Substitutions in an antibody Fv modelled against an HPr family phosphocarrier protein

The target is an HPr family phosphocarrier protein from Eubacteriales: MYSVEISVNNATGLHARPAAQLVGKAQKFSSKLIIHYNGKQADIKSIISVLAAGIKSGSVVTLEAEGSDEVEAANAIKELIESFTD

The starting Fv, numbered sequentially along each chain: VH: EVQLVESGGDLVKPGGSLKLSCAASGFTIEDDLMSWVRQTPDKRLEWVATINVLVDLIYYPDTVKGRFTISRDNAKNTLYLQMSSLKSEDTAMYYCTRMELPRGRPTLAIPYWGQGTSVTVSS VL: NIMMTQSPSSLAVSAGEKVTMNCKSSQSLLREMSGKNVLAWYQQKPGQSPKLLIYWASTRYSGVPDRFTGSGSGTDFTLTISSVQTEDLAVYYCHQQLSSDQSTFGGGTKLEIK

Structure prediction before any mutation:
């Protein structure tokens, strides 16, 4: 298992197009990918799960990755989320 | 005004194939979560396919997986449902549906429904 | 799969009466990170497509009259019509989308007006 902290700094947070892009990227990895915030969880391979989580601009979340590509997956997802500019 | 107009419903025999279309107007389908939902003769509603057209993430329930294919043609602003190996249980009114992905929080529901197209699978 | 159970299956009331109908899910629909229940209610009048009434368990969709109220949390949800009108003759469905590969509807509650 591998964990990273991710800052969600874009104006919309993980809604709309950022949510779709996140889920699309996450689906390319075999690892289980779960975001944790305030003791609660969201599966980032599900677009409904991400949208329902309501992760807003200014949030700091923990991504847990577990699987054969866990380090690559976690780092790629962190880079993607922190690159959103909208 | 957002409109979804389904077509292509017909009477077909078991084992047959059919392609449904959904012509969209009042929006461009590139940023939406679009689905097909069917209503069986006993009035039960069943989800059958979803596509996020931005990243082409496609989902099916087990009841239709491997038999149904959702697709789209962005140039025609049209959603499709290709159905094969049809069974009597597939008899239903098929609705094209939409949930927009706004900058704010989406409804996580189905605010837009077409009028439906009728499919009957019978010997 | 999340099972959605609606009750009653049908009921008949006079115009002006209060109506309550229930929806129960086999799993919690509360998304604790957002504090919202992801549950919707639809109205389907005879010969028409379903129309969205309520989303997030209690938020009325645009254009929905104030007499329609959604409430509840977790696994137990209620749609209330405070003063039924003759045009409210319909079947009412609850609906959940817990994940992208799962979406289920209740069996419906048929409302008739005397």

All structures and effects on binding described here are computed, and none is measured.

Trial 1 makes three heavy-chain (H:) substitutions: L to M at position H:33, G to P at H:104 and L to W at H:108. The variant comes out far behind the starting design in the prediction. Originally H:L33 rests against I47 of the target (whose residues carry no prefix), H:G104 grazes H15, and H:L108 covers L51 and A52. The variant cannot be placed reliably, so its contacts offer no explanation, and the starting design remains the parent sequence.

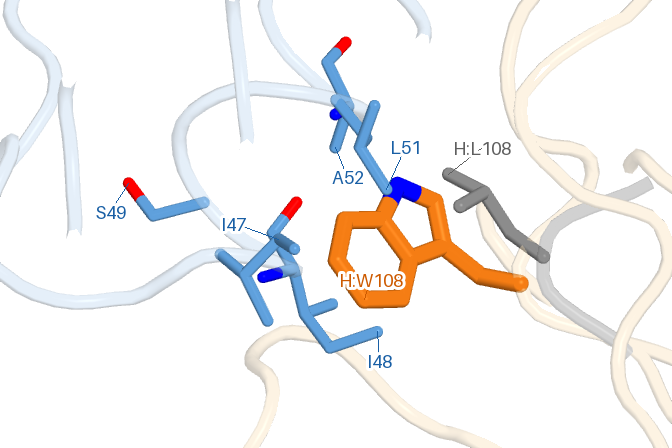
L to W at H:108, overlaid on the earlier pose near target I47, I48, L51 and A52, with the old side chain gray, the new one orange and the target blue. These views use one predicted model apiece and draw its polar contacts as dashes; some don't hold up in repeat predictions, and the text doesn't count them.

Trial 2 changes S to E at position 100 of the light chain (L:), and outperforms the parent sequence in silico by a wide margin. The serine hydrogen-bonds to S46 through its own backbone, and also to the backbone of I47 and I48. Glutamate lies against S46, bonds to it through the side chain and keeps the I47 bond. Elsewhere, H:L101 gains I47 and L:E32 leaves K40. A longer side chain ending in a good hydrogen-bond acceptor plausibly suits this cluster of hydroxyl and backbone donors. L:E100 is carried forward.

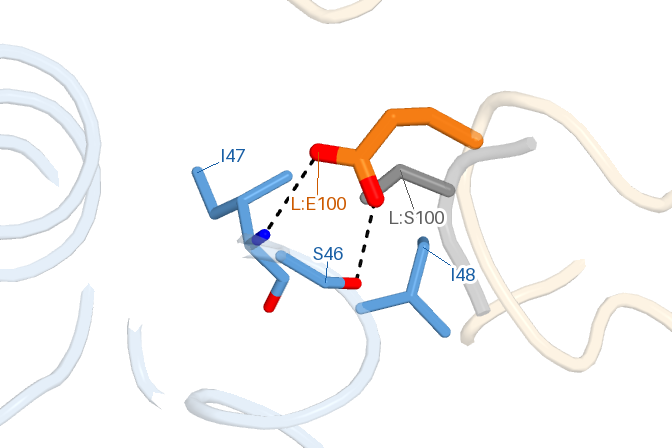
S to E at L:100, with target S46, I47 and I48.

Trial 3 combines L to Q at H:33, L to M at H:101 and E to D at L:100. It comes out far behind in the prediction and is dropped. H:Q33 loses the leucine's contact with I47, H:M101 trades A16 for L51, and L:D100 still bonds to S46 and the adjoining backbone. The pose also shifts, separating H:L108 from L51. Removing a hydrophobic partner of I47 may contribute, although no substitution is isolated.

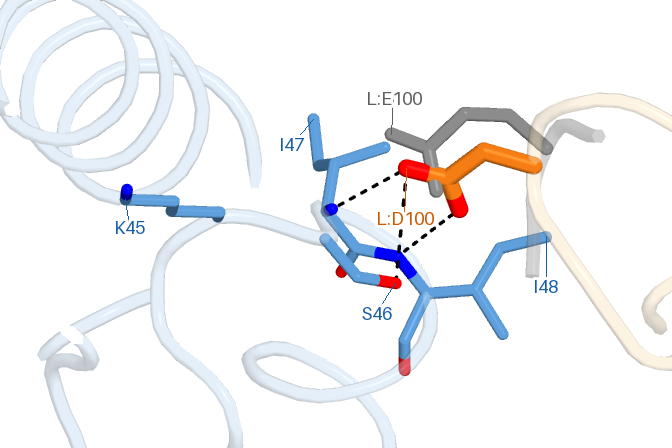
E to D at L:100, with target K45 to I48.

In trial 4, R to L at H:103, M to Y at L:33 and S to L at L:34 together underperform heavily in silico and are discarded. H:L103 makes a backbone bond to H15 but gives up arginine's bond to T12 and salt bridge with D86. Where methionine reaches I35, Y37 and I55, L:Y33 meets only K40, A52 and A53, and L:L34 cannot reproduce serine's bond to the A52 backbone. Both the lost polar contacts and a shallower fit of the tyrosine are possible causes.

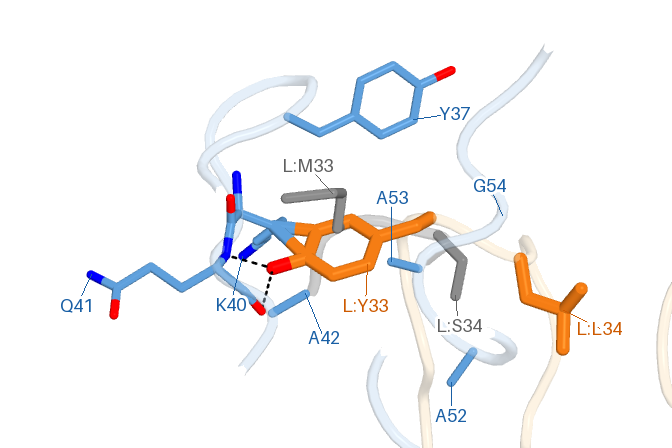
M to Y at L:33 and S to L at L:34, with target Y37, K40, Q41, A52 and A53.

Trial 5 introduces P to E at H:106, L to E at H:108 and E to D at L:100. The prediction puts it far behind, and the parent sequence stands. H:P106 and H:L108 both lie against L51, whereas H:E106 has no stable partner and H:E108 moves to I48. L:D100 keeps its hydrogen bonds around S46, so the likelier problem is placing charges beside a hydrophobic surface.

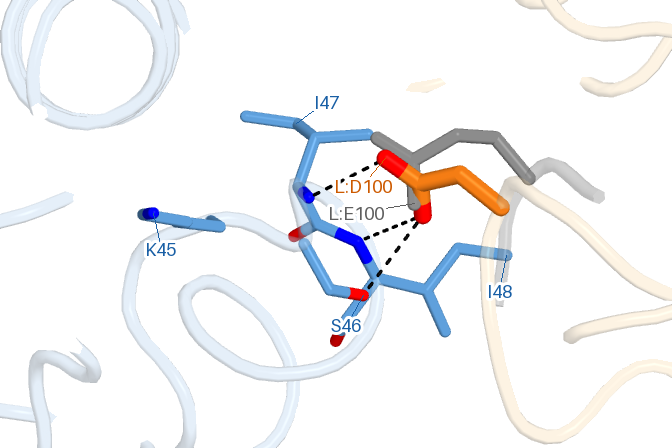
E to D at L:100, beside target K45, S46, I47 and I48.

Trial 6, P to G at H:102 alone, underperforms in silico and is not kept. Proline only brushes H15 and A16, and glycine only A16. However, the neighbouring H:L101 loses A16, H:R103 loses its bond to T12, and H:D31 fits less closely against R17. In this background, proline may help by holding the loop in shape.

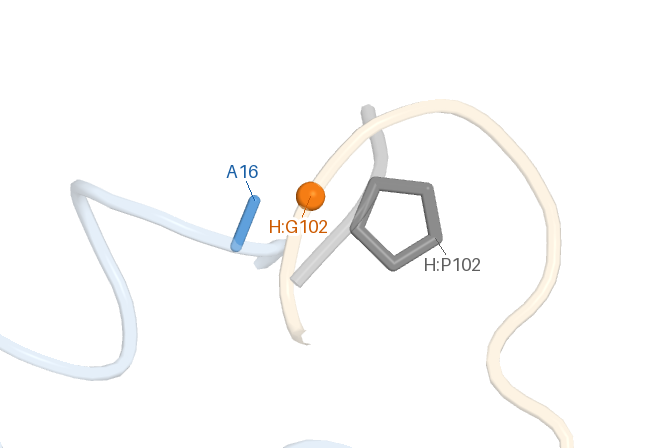
P to G at H:102, with target A16.

Trial 7 makes E to I at H:30, L to Y at H:108 and S to I at L:34, and comes out far behind in the prediction. The isoleucines remove a salt bridge with R17 and a hydrogen bond to the A52 backbone, respectively, although L:I34 still touches A52. H:Y108 sits on I48 instead of L51 and A52, which suggests that the ring fits the leucine's site poorly. None of the three is retained.

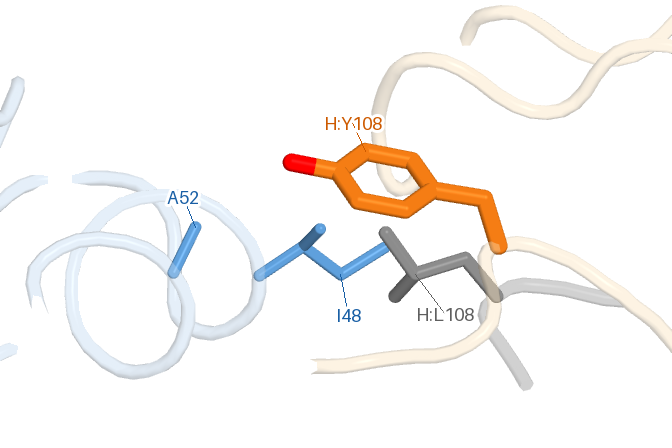
L to Y at H:108, with the earlier binder overlaid on the new pose near target I48 and A52.

Trial 8 changes only L to H at H:57, and strongly underperforms in silico. Leucine contacts V23 and Q27 on a target helix, while histidine contacts G24 and Q27, and H:D31 also loosens against R17. The loss of V23 suggests that this site prefers an aliphatic side chain to a polar ring. The parent sequence is unchanged.

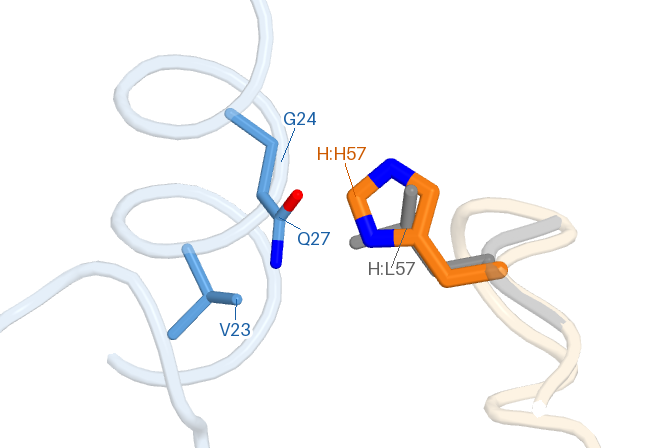
L to H at H:57, with target V23, G24 and Q27.

Trial 9 combines N to L at H:52, L to I at H:57 and P to G at H:102, and comes out ahead in the prediction. Asparagine hardly reaches A20 and I47, but H:L52 settles against both and against V23, bridging two helices. H:I57 preserves the V23 and Q27 contacts, and H:G102 remains peripheral. Hydrogen bonds appear from H:Y59 to Q27 and between the backbones of H:L101 and A16. Since the glycine was unfavorable alone, hydrophobic filling at H:52 is a plausible but unproven source of the gain. All three substitutions enter the parent sequence.

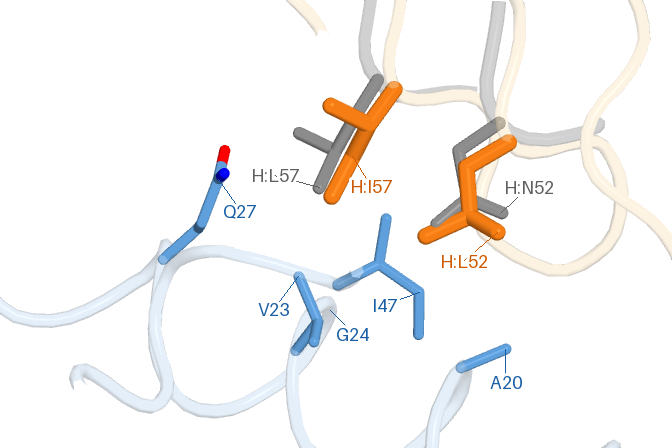
L to I at H:57 and N to L at H:52, with target A20, V23, G24, Q27 and I47.

With V to L at H:55, G to H at H:102 and L to Y at H:108, trial 10 falls far behind in the prediction and is dropped. H:L55 contacts A20 in place of G24, and both H:L52 and H:I57 lose V23. H:H102 only skims H15, while tyrosine at H:108 again misses L51. The larger side chains may prevent close seating against the helices.

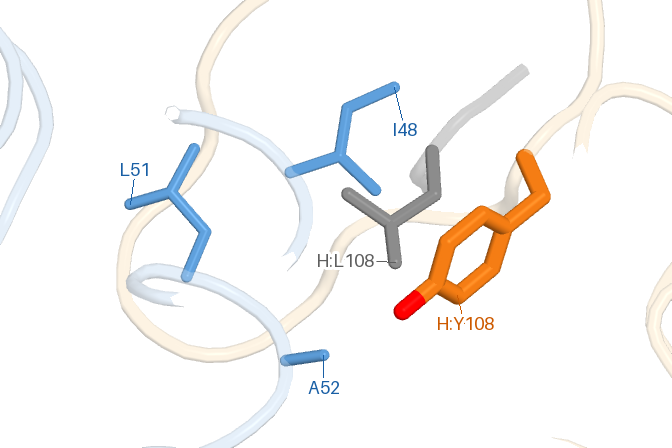
L to Y at H:108, with target I48, L51 and A52.

Trial 11, M to V at L:33, comes out about level in the prediction. In the current parent sequence, methionine lies along I34, Q41, A42 and D43 and shares a backbone hydrogen bond with Q41. Valine touches just K40 and Q41. The smaller footprint has no clear cost, suggesting that these particular contacts contribute little. Methionine stays.

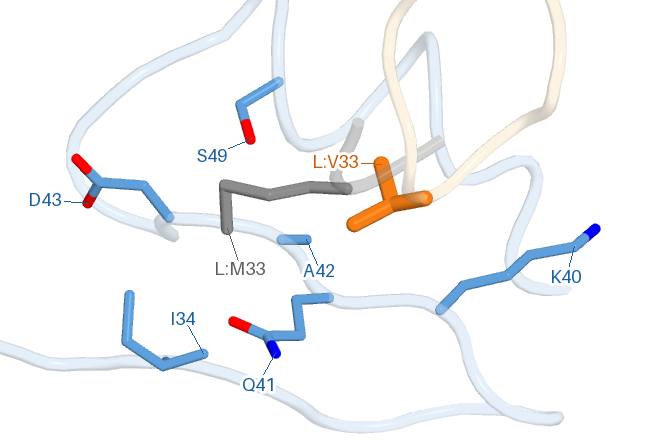
M to V at L:33, with target I34, K40, Q41, A42 and D43.

Trial 12 makes M to R at H:99, L to Q at H:101 and Q to N at L:97. It underperforms in silico and is set aside. H:M99 and L:Q97 both lean on I48, but arginine finds no lasting contact and the shorter asparagine scarcely reaches it. H:Q101 stays beside A16 while losing the backbone bond there and the contact with I47. Poorer coverage of the target's I47 and I48 may account for the result.

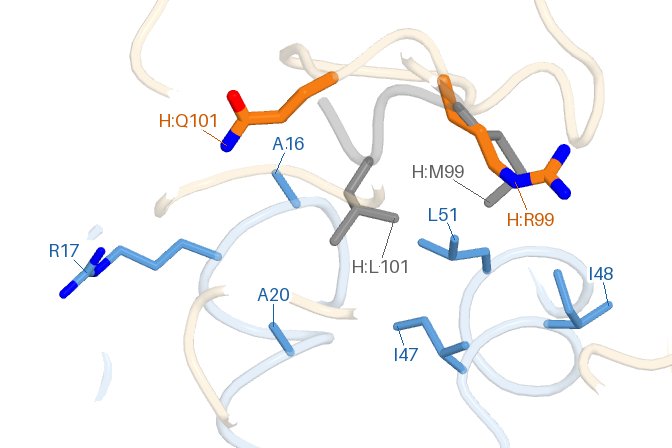
L to Q at H:101 and M to R at H:99, with target A16, R17, A20, I47, I48 and L51.

Trial 13 introduces G to R at H:104, R to P at H:105 and R to H at L:31, and outperforms the parent sequence in silico. Where glycine only grazes H15, H:R104 lies against it and bonds to the T12 backbone. L:H31 replaces arginine's simple contact at S49 with a bond to that residue's backbone, and also meets A52 and A53. Neither residue at H:105 engages the target steadily, but the backbone from H:101 to H:103 now bonds to H15, perhaps because proline steadies the loop. The contributions cannot be separated, and all three are carried forward.

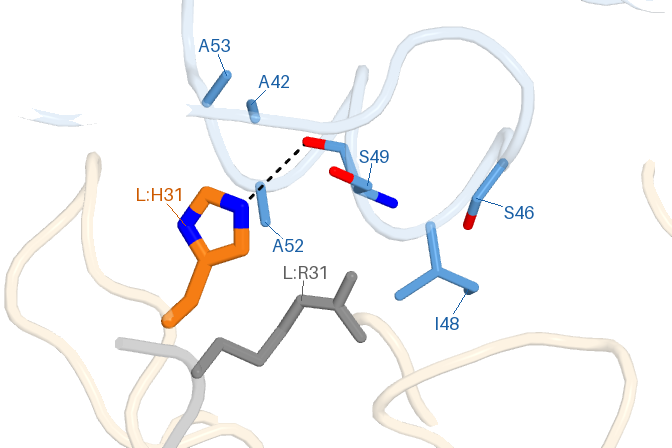
R to H at L:31, with target S46, I48, S49, A52 and A53.

In trial 14, D to K at H:31, P to V at H:106 and E to L at L:100 come out behind in the prediction and are not kept. Lysine forfeits the salt bridge with R17, while H:V106 retains proline's contacts with H15 and L51. L:L100 still touches I47 and I48 but loses the hydrogen bonds to their backbone and to S46. The missing polar interactions are the most apparent explanation.

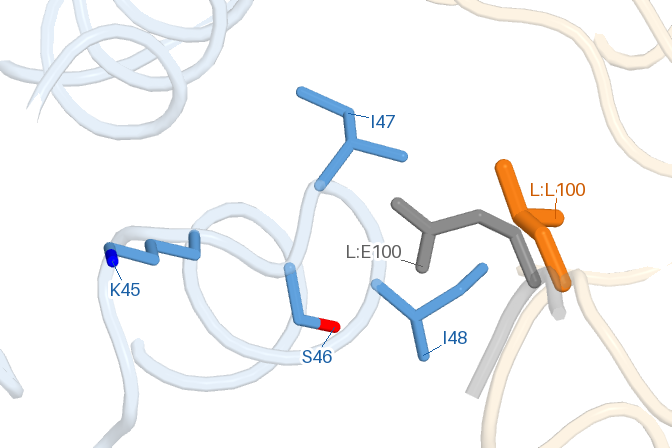
E to L at L:100, with target K45 to I48.

Trial 15 changes D to E at H:31 and performs on a par with the parent sequence in silico. Either acid forms the salt bridge with R17, so side-chain length appears to matter little here. Aspartate is retained.

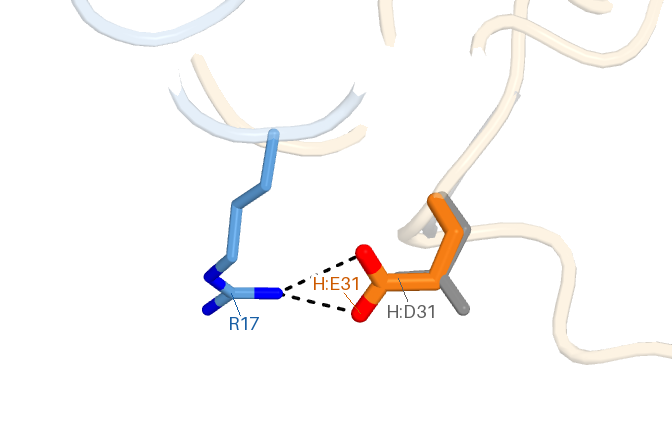
D to E at H:31, with target R17.

Trial 16 combines L to F at H:54, G to L at H:102 and E to S at L:100. It underperforms by a wide margin in silico and is discarded. H:F54 meets Q21 instead of R17 and A20, and nearby H:I57 loses V23 and H:Y59 loses Q27. H:L102 touches A16 but lacks glycine's backbone bond to H15. L:S100 still hydrogen-bonds around S46, though it no longer nestles against I47 and I48. Reversing trial 2 probably has a cost, to which the heavy-chain changes may add.

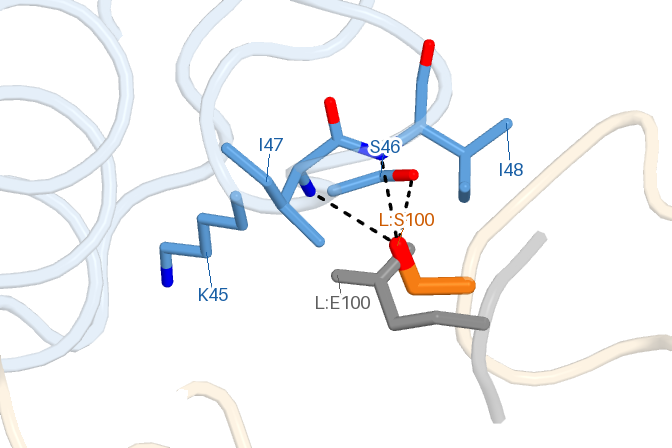
E to S at L:100, with target K45 to I48.

The best design is that of trial 13, which comes out far ahead of the start in the prediction and has a confidently modelled interface. It carries H:L52, H:I57, H:G102, H:R104, H:P105, L:H31 and L:E100: VH: EVQLVESGGDLVKPGGSLKLSCAASGFTIEDDLMSWVRQTPDKRLEWVATILVLVDIIYYPDTVKGRFTISRDNAKNTLYLQMSSLKSEDTAMYYCTRMELGRRPPTLAIPYWGQGTSVTVSS VL: NIMMTQSPSSLAVSAGEKVTMNCKSSQSLLHEMSGKNVLAWYQQKPGQSPKLLIYWASTRYSGVPDRFTGSGSGTDFTLTISSVQTEDLAVYYCHQQLSEDQSTFGGGTKLEIK

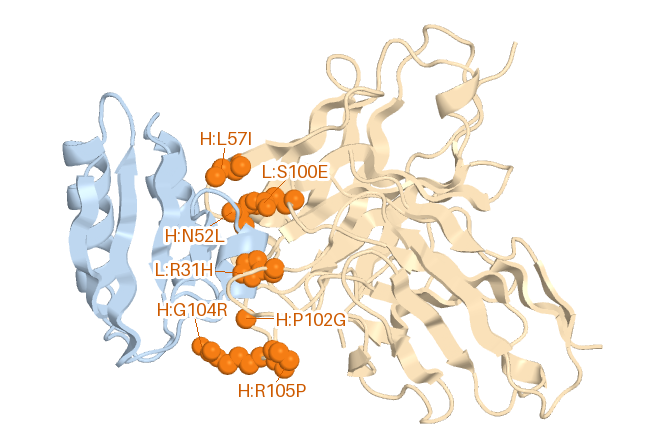
The final complex, with the target pale blue, the binder pale orange and side chains that differ from the start as orange spheres.

Against this target, the predictions favor aliphatic side chains over the helices: H:L52, H:L54, H:V55 and H:I57 along A20, V23 and G24, and H:L33, H:M99 and H:L108 over I47, I48, L51 and A52. Around this core they favor polar partners, most clearly glutamate at L:100 for S46 and the adjoining backbone. Either acid at H:31 pairs with R17, and in the best model the H:101 to H:104 loop engages T12, H15 and A16 while L:H31 bonds to S49. Position L:33 accepts methionine or valine.

The clearest single substitution to avoid is histidine at H:57, and glycine at H:102 is unfavorable when introduced alone. On the weaker evidence of combined substitutions, the predictions also disfavor aromatic or acidic residues at H:108, polar replacements at H:33, H:99 and H:101, added bulk at H:54 and H:55, and loss of the polar contacts with R17 and S46.